Q: The target is carbonyl reductase 3 from Boreoeutheria, possibly just one domain of it: MSSCSRVALVTGANKGIGFAITRDLCRKFSGDVVLTARDEARGRAAVQQLQAEGLSPRFHQLDIDDPQSIRALRDFLRKEYGGLNVLVNNAGIAFRRTLFKLETGRSKLSVLETRHERG

The starting design is a 71-residue minibinder: NPFFEEAPEQAELVGASEEEMLEAISRLRERTKRNLDKLKPKNGIYFLPFEVNGTTVIYAMTRELVLEFVQ

Here is the predicted structure of the unmutated complex.
């Protein structure tokens, strides 16, 4: 159907497990790999790190809690690639809502940052 | 279950209806439940692939999430 290159998308890809998955896909997937992150600055920094490794991911902002963000990404994928070949849903993103509930009842953010940093 | 709760968002990205996405996730859950003892993690993360509307979707889950998912 699509005449464009194949594309794989990774949610929550600027850090931890999502970042590692993105690196692996950049090495193995025949097509473009789109690194997504809620925070544009952190996402672009992650892209720069992979570029320093000789890899060529693309970046697109994604906030799964924002319908406009989701539609913007859908439209980008449709325009650039005619759709989406692979979607990697990183559990870390899926669980942000659960972690928020736990953090609301807890006072210590260092646990979240340790998990975030060490993956 | 957070993966069922995110079905509308995932459906949007893969170009599928919400109903198609929910059915696909449900089939993945039943398959995962049947094969739970055969799942093998990579660096502590389980990768659960399935197909929706020509897109390969891969859920990357911790062990706790897999157990929650199949309940």

How does it sit on the target?

A: Its second strand, Thr55 to Ala60, pairs through backbone hydrogen bonds with the target stretch from Asn85 to Ala91. Its first helix lies against target residues including Ile70, Leu73 and Arg74, while binder Ile45 and Phe47 meet target Ile17 and Ile21. All structures and binding changes here are computed predictions, not measurements.

Q: Call the best design so far the incumbent. What happens to it with lysine in place of Ile58 and arginine in place of Leu65?

A: Ile58 rests on target Val88 and makes backbone hydrogen bonds with Leu87 and Asn89; Leu65 touches target Ala91 and Phe95. The pair brings a large predicted loss, and no reliable bound arrangement emerges. Putting charge against a nonpolar surface may be the cause, though this variant cannot separate the two changes.

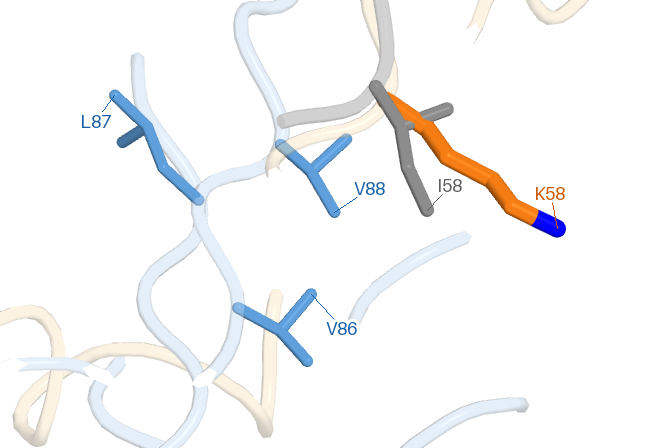
Lysine (orange) in place of Ile58 (gray), overlaid on the incumbent's pose, with target Val86, Leu87 and Val88 (blue). Each close-up shows one of several predicted models, with close polar atoms joined by dashes; a bond that most other predictions lack is treated as absent in the text.

Q: What about tyrosine in place of Gly54?

A: This loop glycine only grazes target Asn85. Predicted binding stays about level. The tyrosine merely brushes target Leu84 and Asn85, apparently finding nowhere to settle, and the binder shifts, taking its Glu6 off target Ala94.

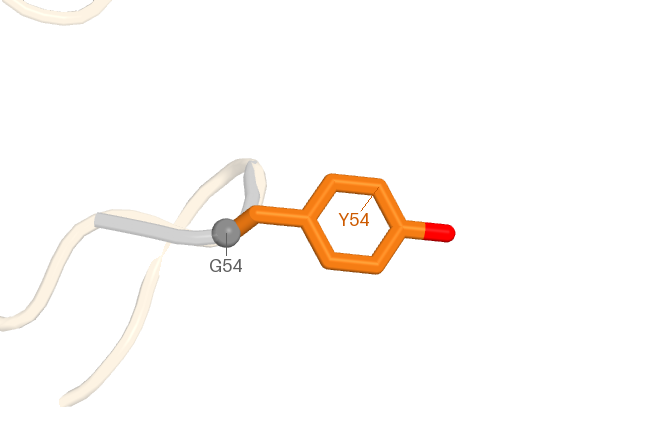
Tyrosine in place of Gly54, with no target residue near enough to show.

Q: And tryptophan in place of Phe3, with isoleucine in place of Val57?

A: Phe3, in the first helix, contacts target Ala91, and Val57, in the second strand, contacts target Leu87. No real difference is predicted. In a shifted pose, Trp3 just skims target Ala94 and Ile57 stays on Leu87, so the added bulk seems to go unused.

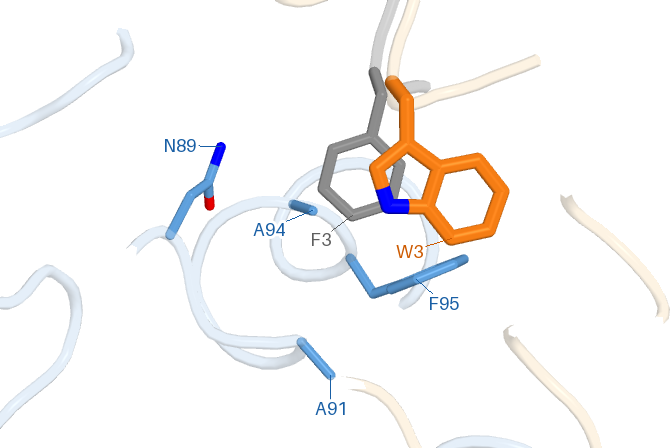
Tryptophan in place of Phe3, with target Asn89, Ala91, Ala94 and Phe95.

Q: What does serine in place of Tyr59 do?

A: Tyr59 extends from the second strand onto target Asn89. The variant is expected to bind about as well as the incumbent. Serine hardly reaches Asn89, and binder Leu65 leaves target Ala91 as the pose moves. The tyrosine's contact probably contributes little.

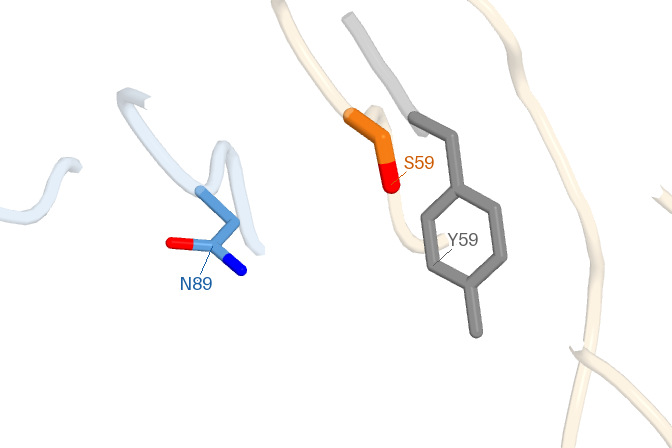
Serine in place of Tyr59, beside target Asn89.

Q: How does tryptophan in place of Glu12 fare?

A: Glu12, in the first helix, lies against target Ile70 and forms a salt bridge with Arg74. The change is predicted to weaken binding. The binder moves, and tryptophan touches Arg74 but gives up both Ile70 and the charge pairing, which a neutral ring presumably cannot make up for.

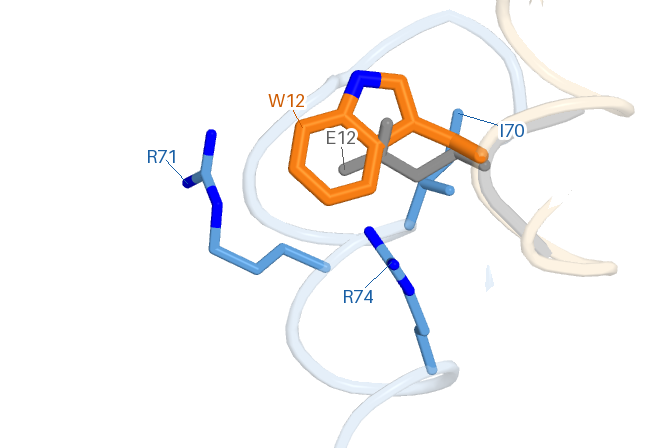
Tryptophan in place of Glu12, with the old binder overlaid on the new pose, near target Ile70, Arg71 and Arg74.

Q: And glutamine in place of Ala60?

A: Ala60 makes backbone hydrogen bonds from the second strand to target Asn89 and Ala91. This is a predicted loss. Glutamine reaches target Ile21, but the bond to Asn89 disappears, and binder Glu6 and Leu65 lose target Ala94 and Ala91, respectively. The longer side chain probably nudges the paired strands apart.

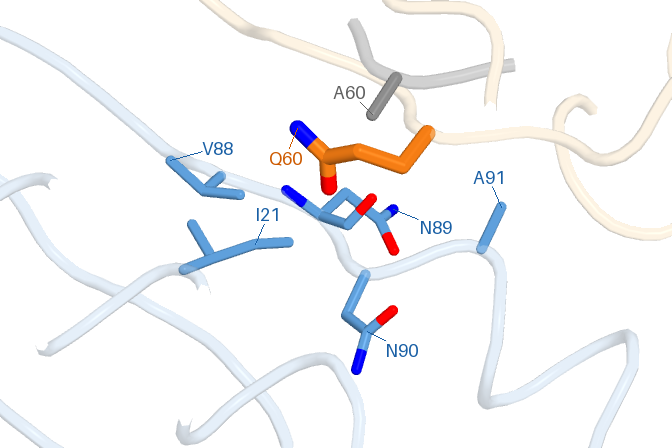
Glutamine in place of Ala60, with target Ile21 and Val88 through Ala91.

Q: What about leucine in place of Pro2?

A: Pro2, at the start of the first helix, has only a glancing contact with target Phe95. Predicted binding is essentially unchanged. The pose adjusts and leucine leans on target Arg97, a contact that seems to add little.

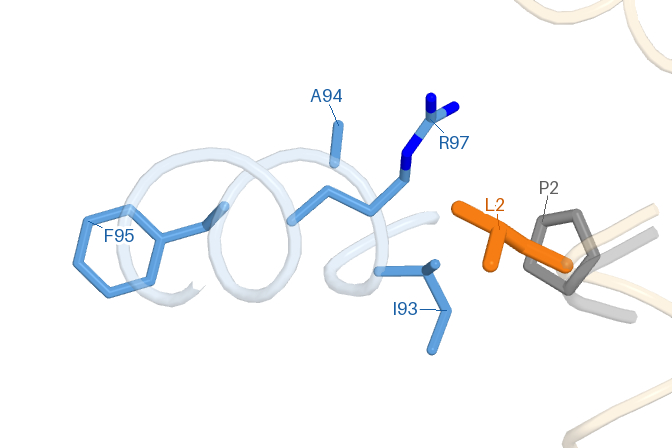
Leucine in place of Pro2, with target Ile93, Ala94, Phe95 and Arg97.

Q: What follows from glutamine in place of Leu13?

A: Leu13, in the first helix, nestles against target Ile70 and Leu73. The variant is expected to be a far weaker binder, and it cannot be placed on the target with confidence. Glutamine is similar in size but polar, so its amide would likely shed water without finding hydrogen-bond partners on this hydrophobic patch.

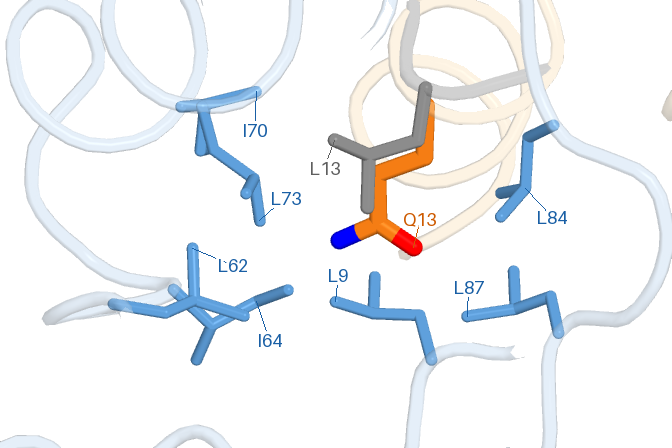
Glutamine in place of Leu13, overlaid on the incumbent's pose, among target residues including Ile70, Leu73 and Leu87.

Q: And isoleucine in place of Val57 on its own?

A: Valine sits on target Leu87, and the change is predicted to be neutral. Isoleucine keeps that contact, suggesting that either branched side chain serves. As the binder shifts, its Glu6 gains a hydrogen bond to target Asn89, while its Lys42 approaches the like-charged target Lys28.

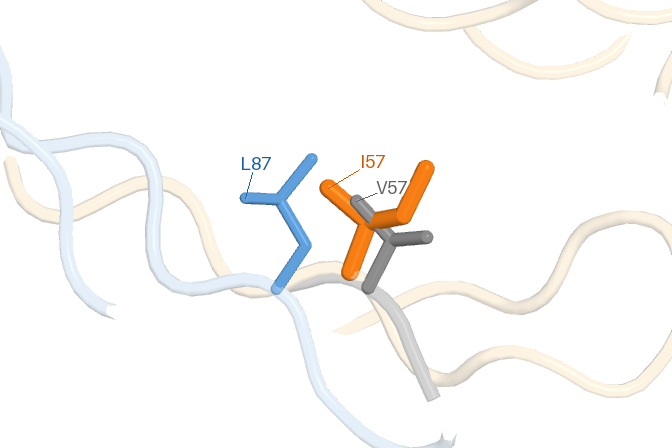
Isoleucine in place of Val57, beside target Leu87.

Q: How about arginine in place of Glu12, with proline in place of Val57?

A: Glu12 touches target Ile70 and pairs with Arg74, while Val57 meets target Leu87. Together the changes are predicted to weaken binding greatly, leaving no dependable pose. Arginine could repel Arg74, and proline, with its constrained backbone and no amide hydrogen, could distort the strand. Either or both may be responsible.

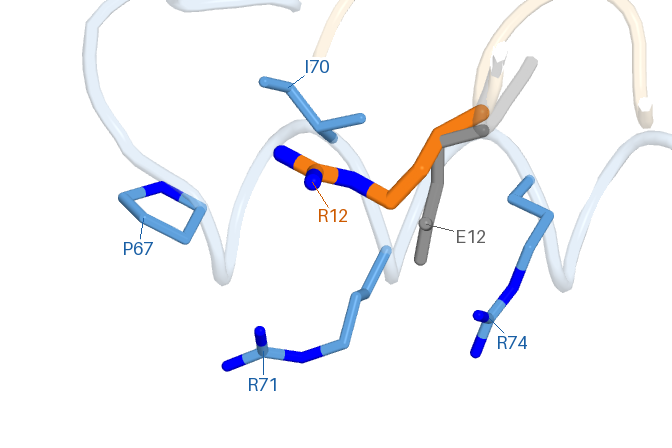
Arginine in place of Glu12, overlaid on the incumbent's pose, with target Pro67, Ile70, Arg71 and Arg74.

Q: What does tyrosine in place of Phe47 do?

A: Phe47, in the first strand, rests on target Ile21. Binding is expected to stay much the same. Tyrosine holds that contact despite a shift in pose, so the extra hydroxyl appears to be tolerated.

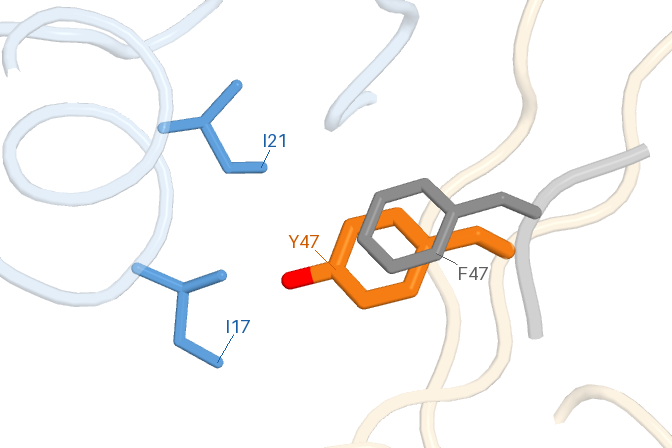
Tyrosine in place of Phe47, with target Ile17 and Ile21.

Q: And tryptophan in place of Tyr59?

A: The tyrosine lies on target Asn89. Replacing it gives a large predicted gain, and this variant becomes the incumbent. Tryptophan spans target Asn89 and Phe95, and the binder resettles with its Phe3 on target Thr98 and its Glu6 on Phe95. Since serine made little difference here, the benefit probably comes from the larger ring reaching aromatic surface that neither smaller residue covers.

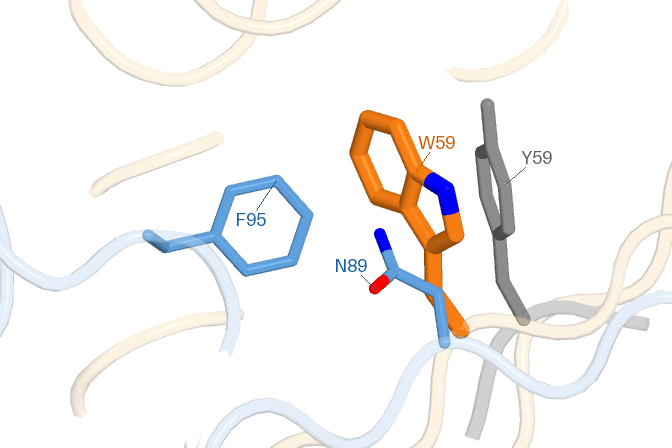
Tryptophan in place of Tyr59, with target Asn89 and Phe95.

Q: What about serine in place of Glu6?

A: In the incumbent, this first-helix glutamate touches target Ala94 and Phe95 and hydrogen-bonds to the backbone of Phe95 and Arg96. The change is predicted to strengthen binding, and it is carried forward with Trp59. Serine keeps only the packing against Phe95, and binder Leu65 loses target Leu99. The contacts do not explain the improvement.

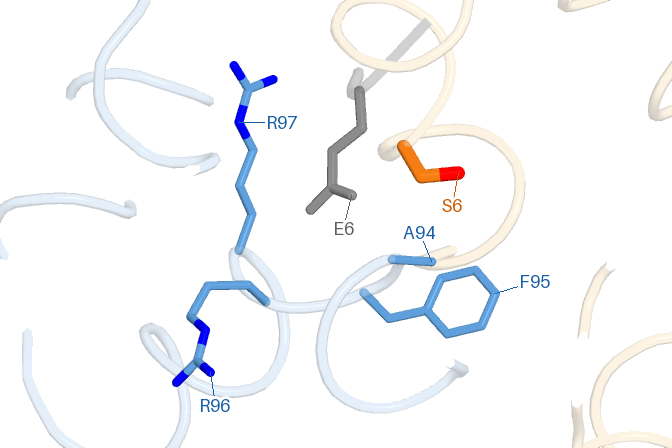
Serine in place of Glu6, with target Ala94 through Arg97.

Q: How does phenylalanine in place of Glu5 fare?

A: Glu5, also in the first helix, scarcely meets target Thr98. The result is a large predicted loss. The ring lands on target Thr11, Ile64, Leu87 and Asn89 in a shifted pose, where binder Leu13 gains target Arg74 but Phe3 loses target Phe95. Accommodating the ring may pull the helix out of a better position, despite the new contacts.

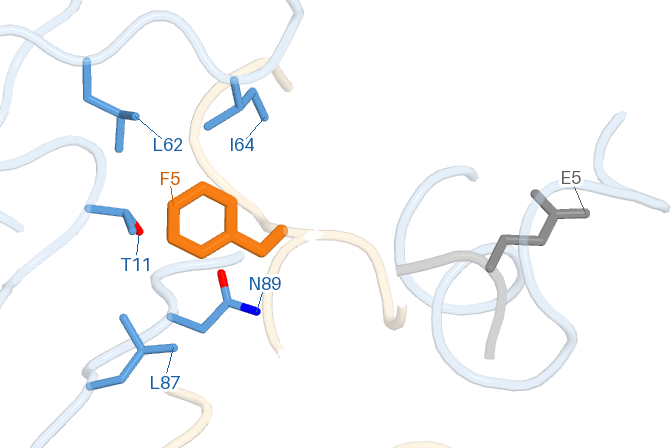
Phenylalanine in place of Glu5, with the old binder overlaid on the new pose, near target Thr11, Ile64, Leu87 and Asn89.

Q: And tryptophan in place of Glu9, with lysine in place of Glu19?

A: Glu9, in the first helix, touches target Ile70 and forms a salt bridge with Arg97; Glu19, in the second helix, has no lasting contact. This variant is expected to be a stronger binder, and both changes join the incumbent. Trp9 trades the salt bridge for packing against target Thr11, Ile64 and Asn89 while keeping Ile70. Binder Leu13 gains target Arg74, and Leu65 regains target Leu99. Lys19 makes no stable contact, so burial of the ring is the likelier cause, but neither change is tested alone.

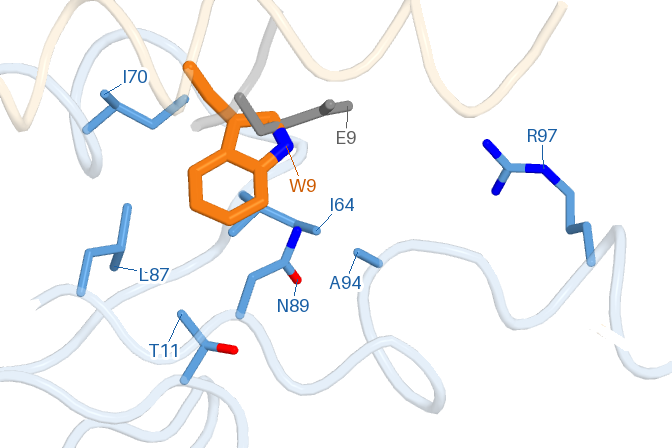
Tryptophan in place of Glu9, among target residues including Thr11, Ile64, Ile70, Asn89 and Arg97.

Q: What does isoleucine in place of Thr55 do?

A: Thr55, in the second strand, touches target Leu84 and Val86 and hydrogen-bonds to the Leu84 backbone. Predicted binding holds steady, so threonine stays. Isoleucine lies against target Leu84 and Asn85 without the hydrogen bond, which suggests that bond is dispensable.

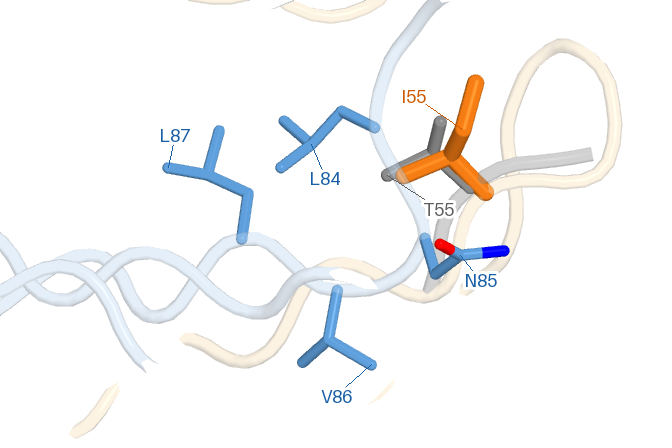
Isoleucine in place of Thr55, with target Leu84 through Leu87.

Q: What about lysine in place of Leu65?

A: Leu65, in the third helix, now contacts target Ala91, Phe95, Thr98 and Leu99. Neither gain nor loss is predicted. Lysine keeps no consistent hold on the target, so the leucine's packing seems to matter less than its extent suggests. This also casts suspicion on Lys58 in the earlier variant that paired it with Arg65.

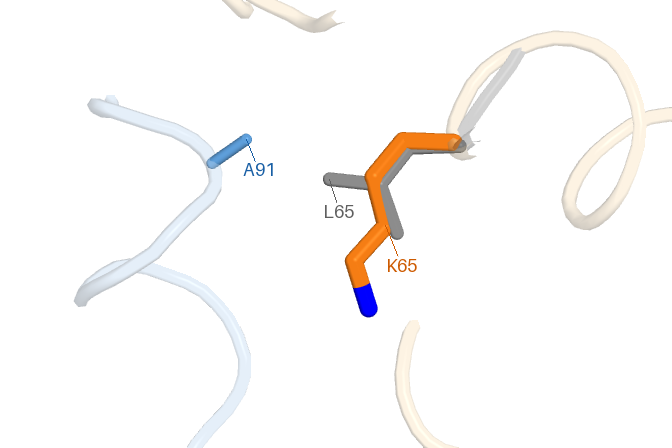
Lysine in place of Leu65, with the old binder overlaid on the new pose, near target Ala91.

Q: And alanine in place of Leu65?

A: The incumbent still has leucine on that same target patch. Expected binding is again about equal. Alanine only grazes target Leu99, and binder Ser6 loses target Phe95. The interface apparently does not depend on a large side chain here.

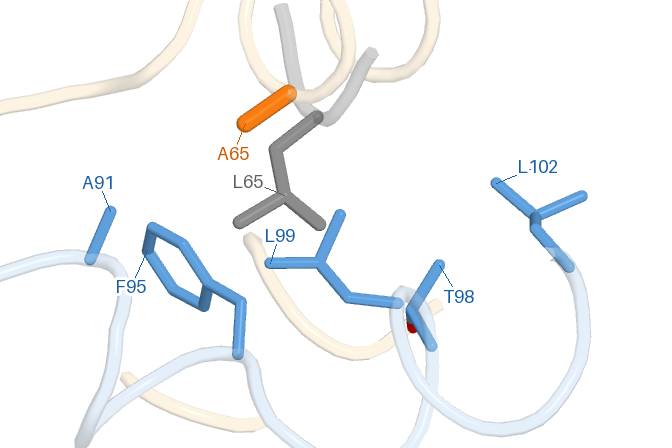
Alanine in place of Leu65, with target Ala91, Phe95, Thr98, Leu99 and Leu102.

Q: How about glutamine in place of Arg63?

A: Arg63, in the third helix, has no persistent contact with the target. The prediction is about the same, and the incumbent stands. Glutamine makes no lasting contact either, which is probably why the lost charge hardly matters.

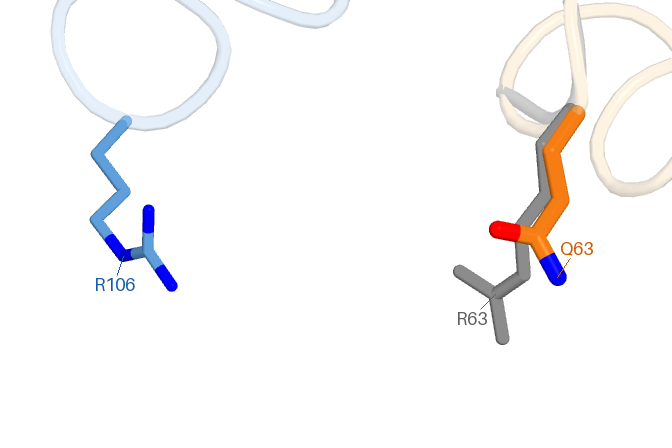
Glutamine in place of Arg63, with target Arg106.

Q: Which design comes out best overall?

A: The one carrying Ser6, Trp9, Lys19 and Trp59. It is expected to be a far stronger binder than the starting design, and its interface is modelled with confidence.

Its sequence is: NPFFESAPWQAELVGASEKEMLEAISRLRERTKRNLDKLKPKNGIYFLPFEVNGTTVIWAMTRELVLEFVQ

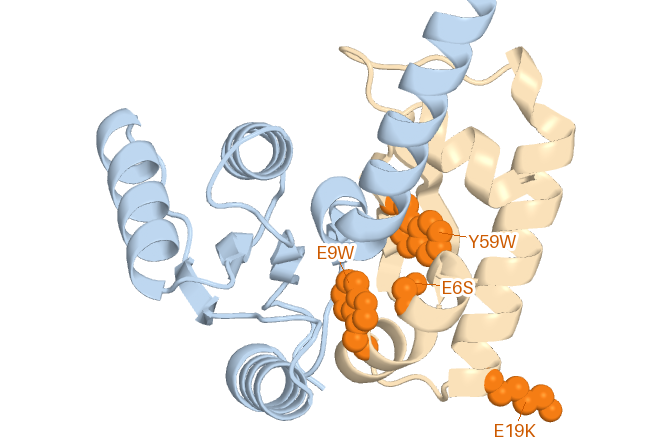
The final complex, with the target pale blue, the binder pale orange and the side chains that differ from the start as orange spheres.

Q: What does this target want from a binder?

A: The predictions favor a binder strand paired with the target backbone from Asn85 to Ala91. Along it, they favor valine or isoleucine at 57, tryptophan at 59 to reach target Phe95, a small residue at 60 and probably a nonpolar one at 58.

On the binder's first helix, they favor hydrophobic Leu13 against target Ile70 and Leu73, acidic Glu12 opposite target Arg74, and serine over glutamate at 6. Tryptophan at 9, against target Thr11 and Ile64, also looks favorable, though it appears only alongside Lys19. Binder positions 2, 3, 47, 54, 55, 63 and 65 tolerate certain replacements without a predicted gain.

The predictions argue against a polar residue at 13, a bulkier one at 60, an aromatic ring at 5 and giving up the salt bridge at 12. Less certainly, because the evidence comes from paired changes, they also discourage proline at 57 and lysine at 58 in the pairing strand.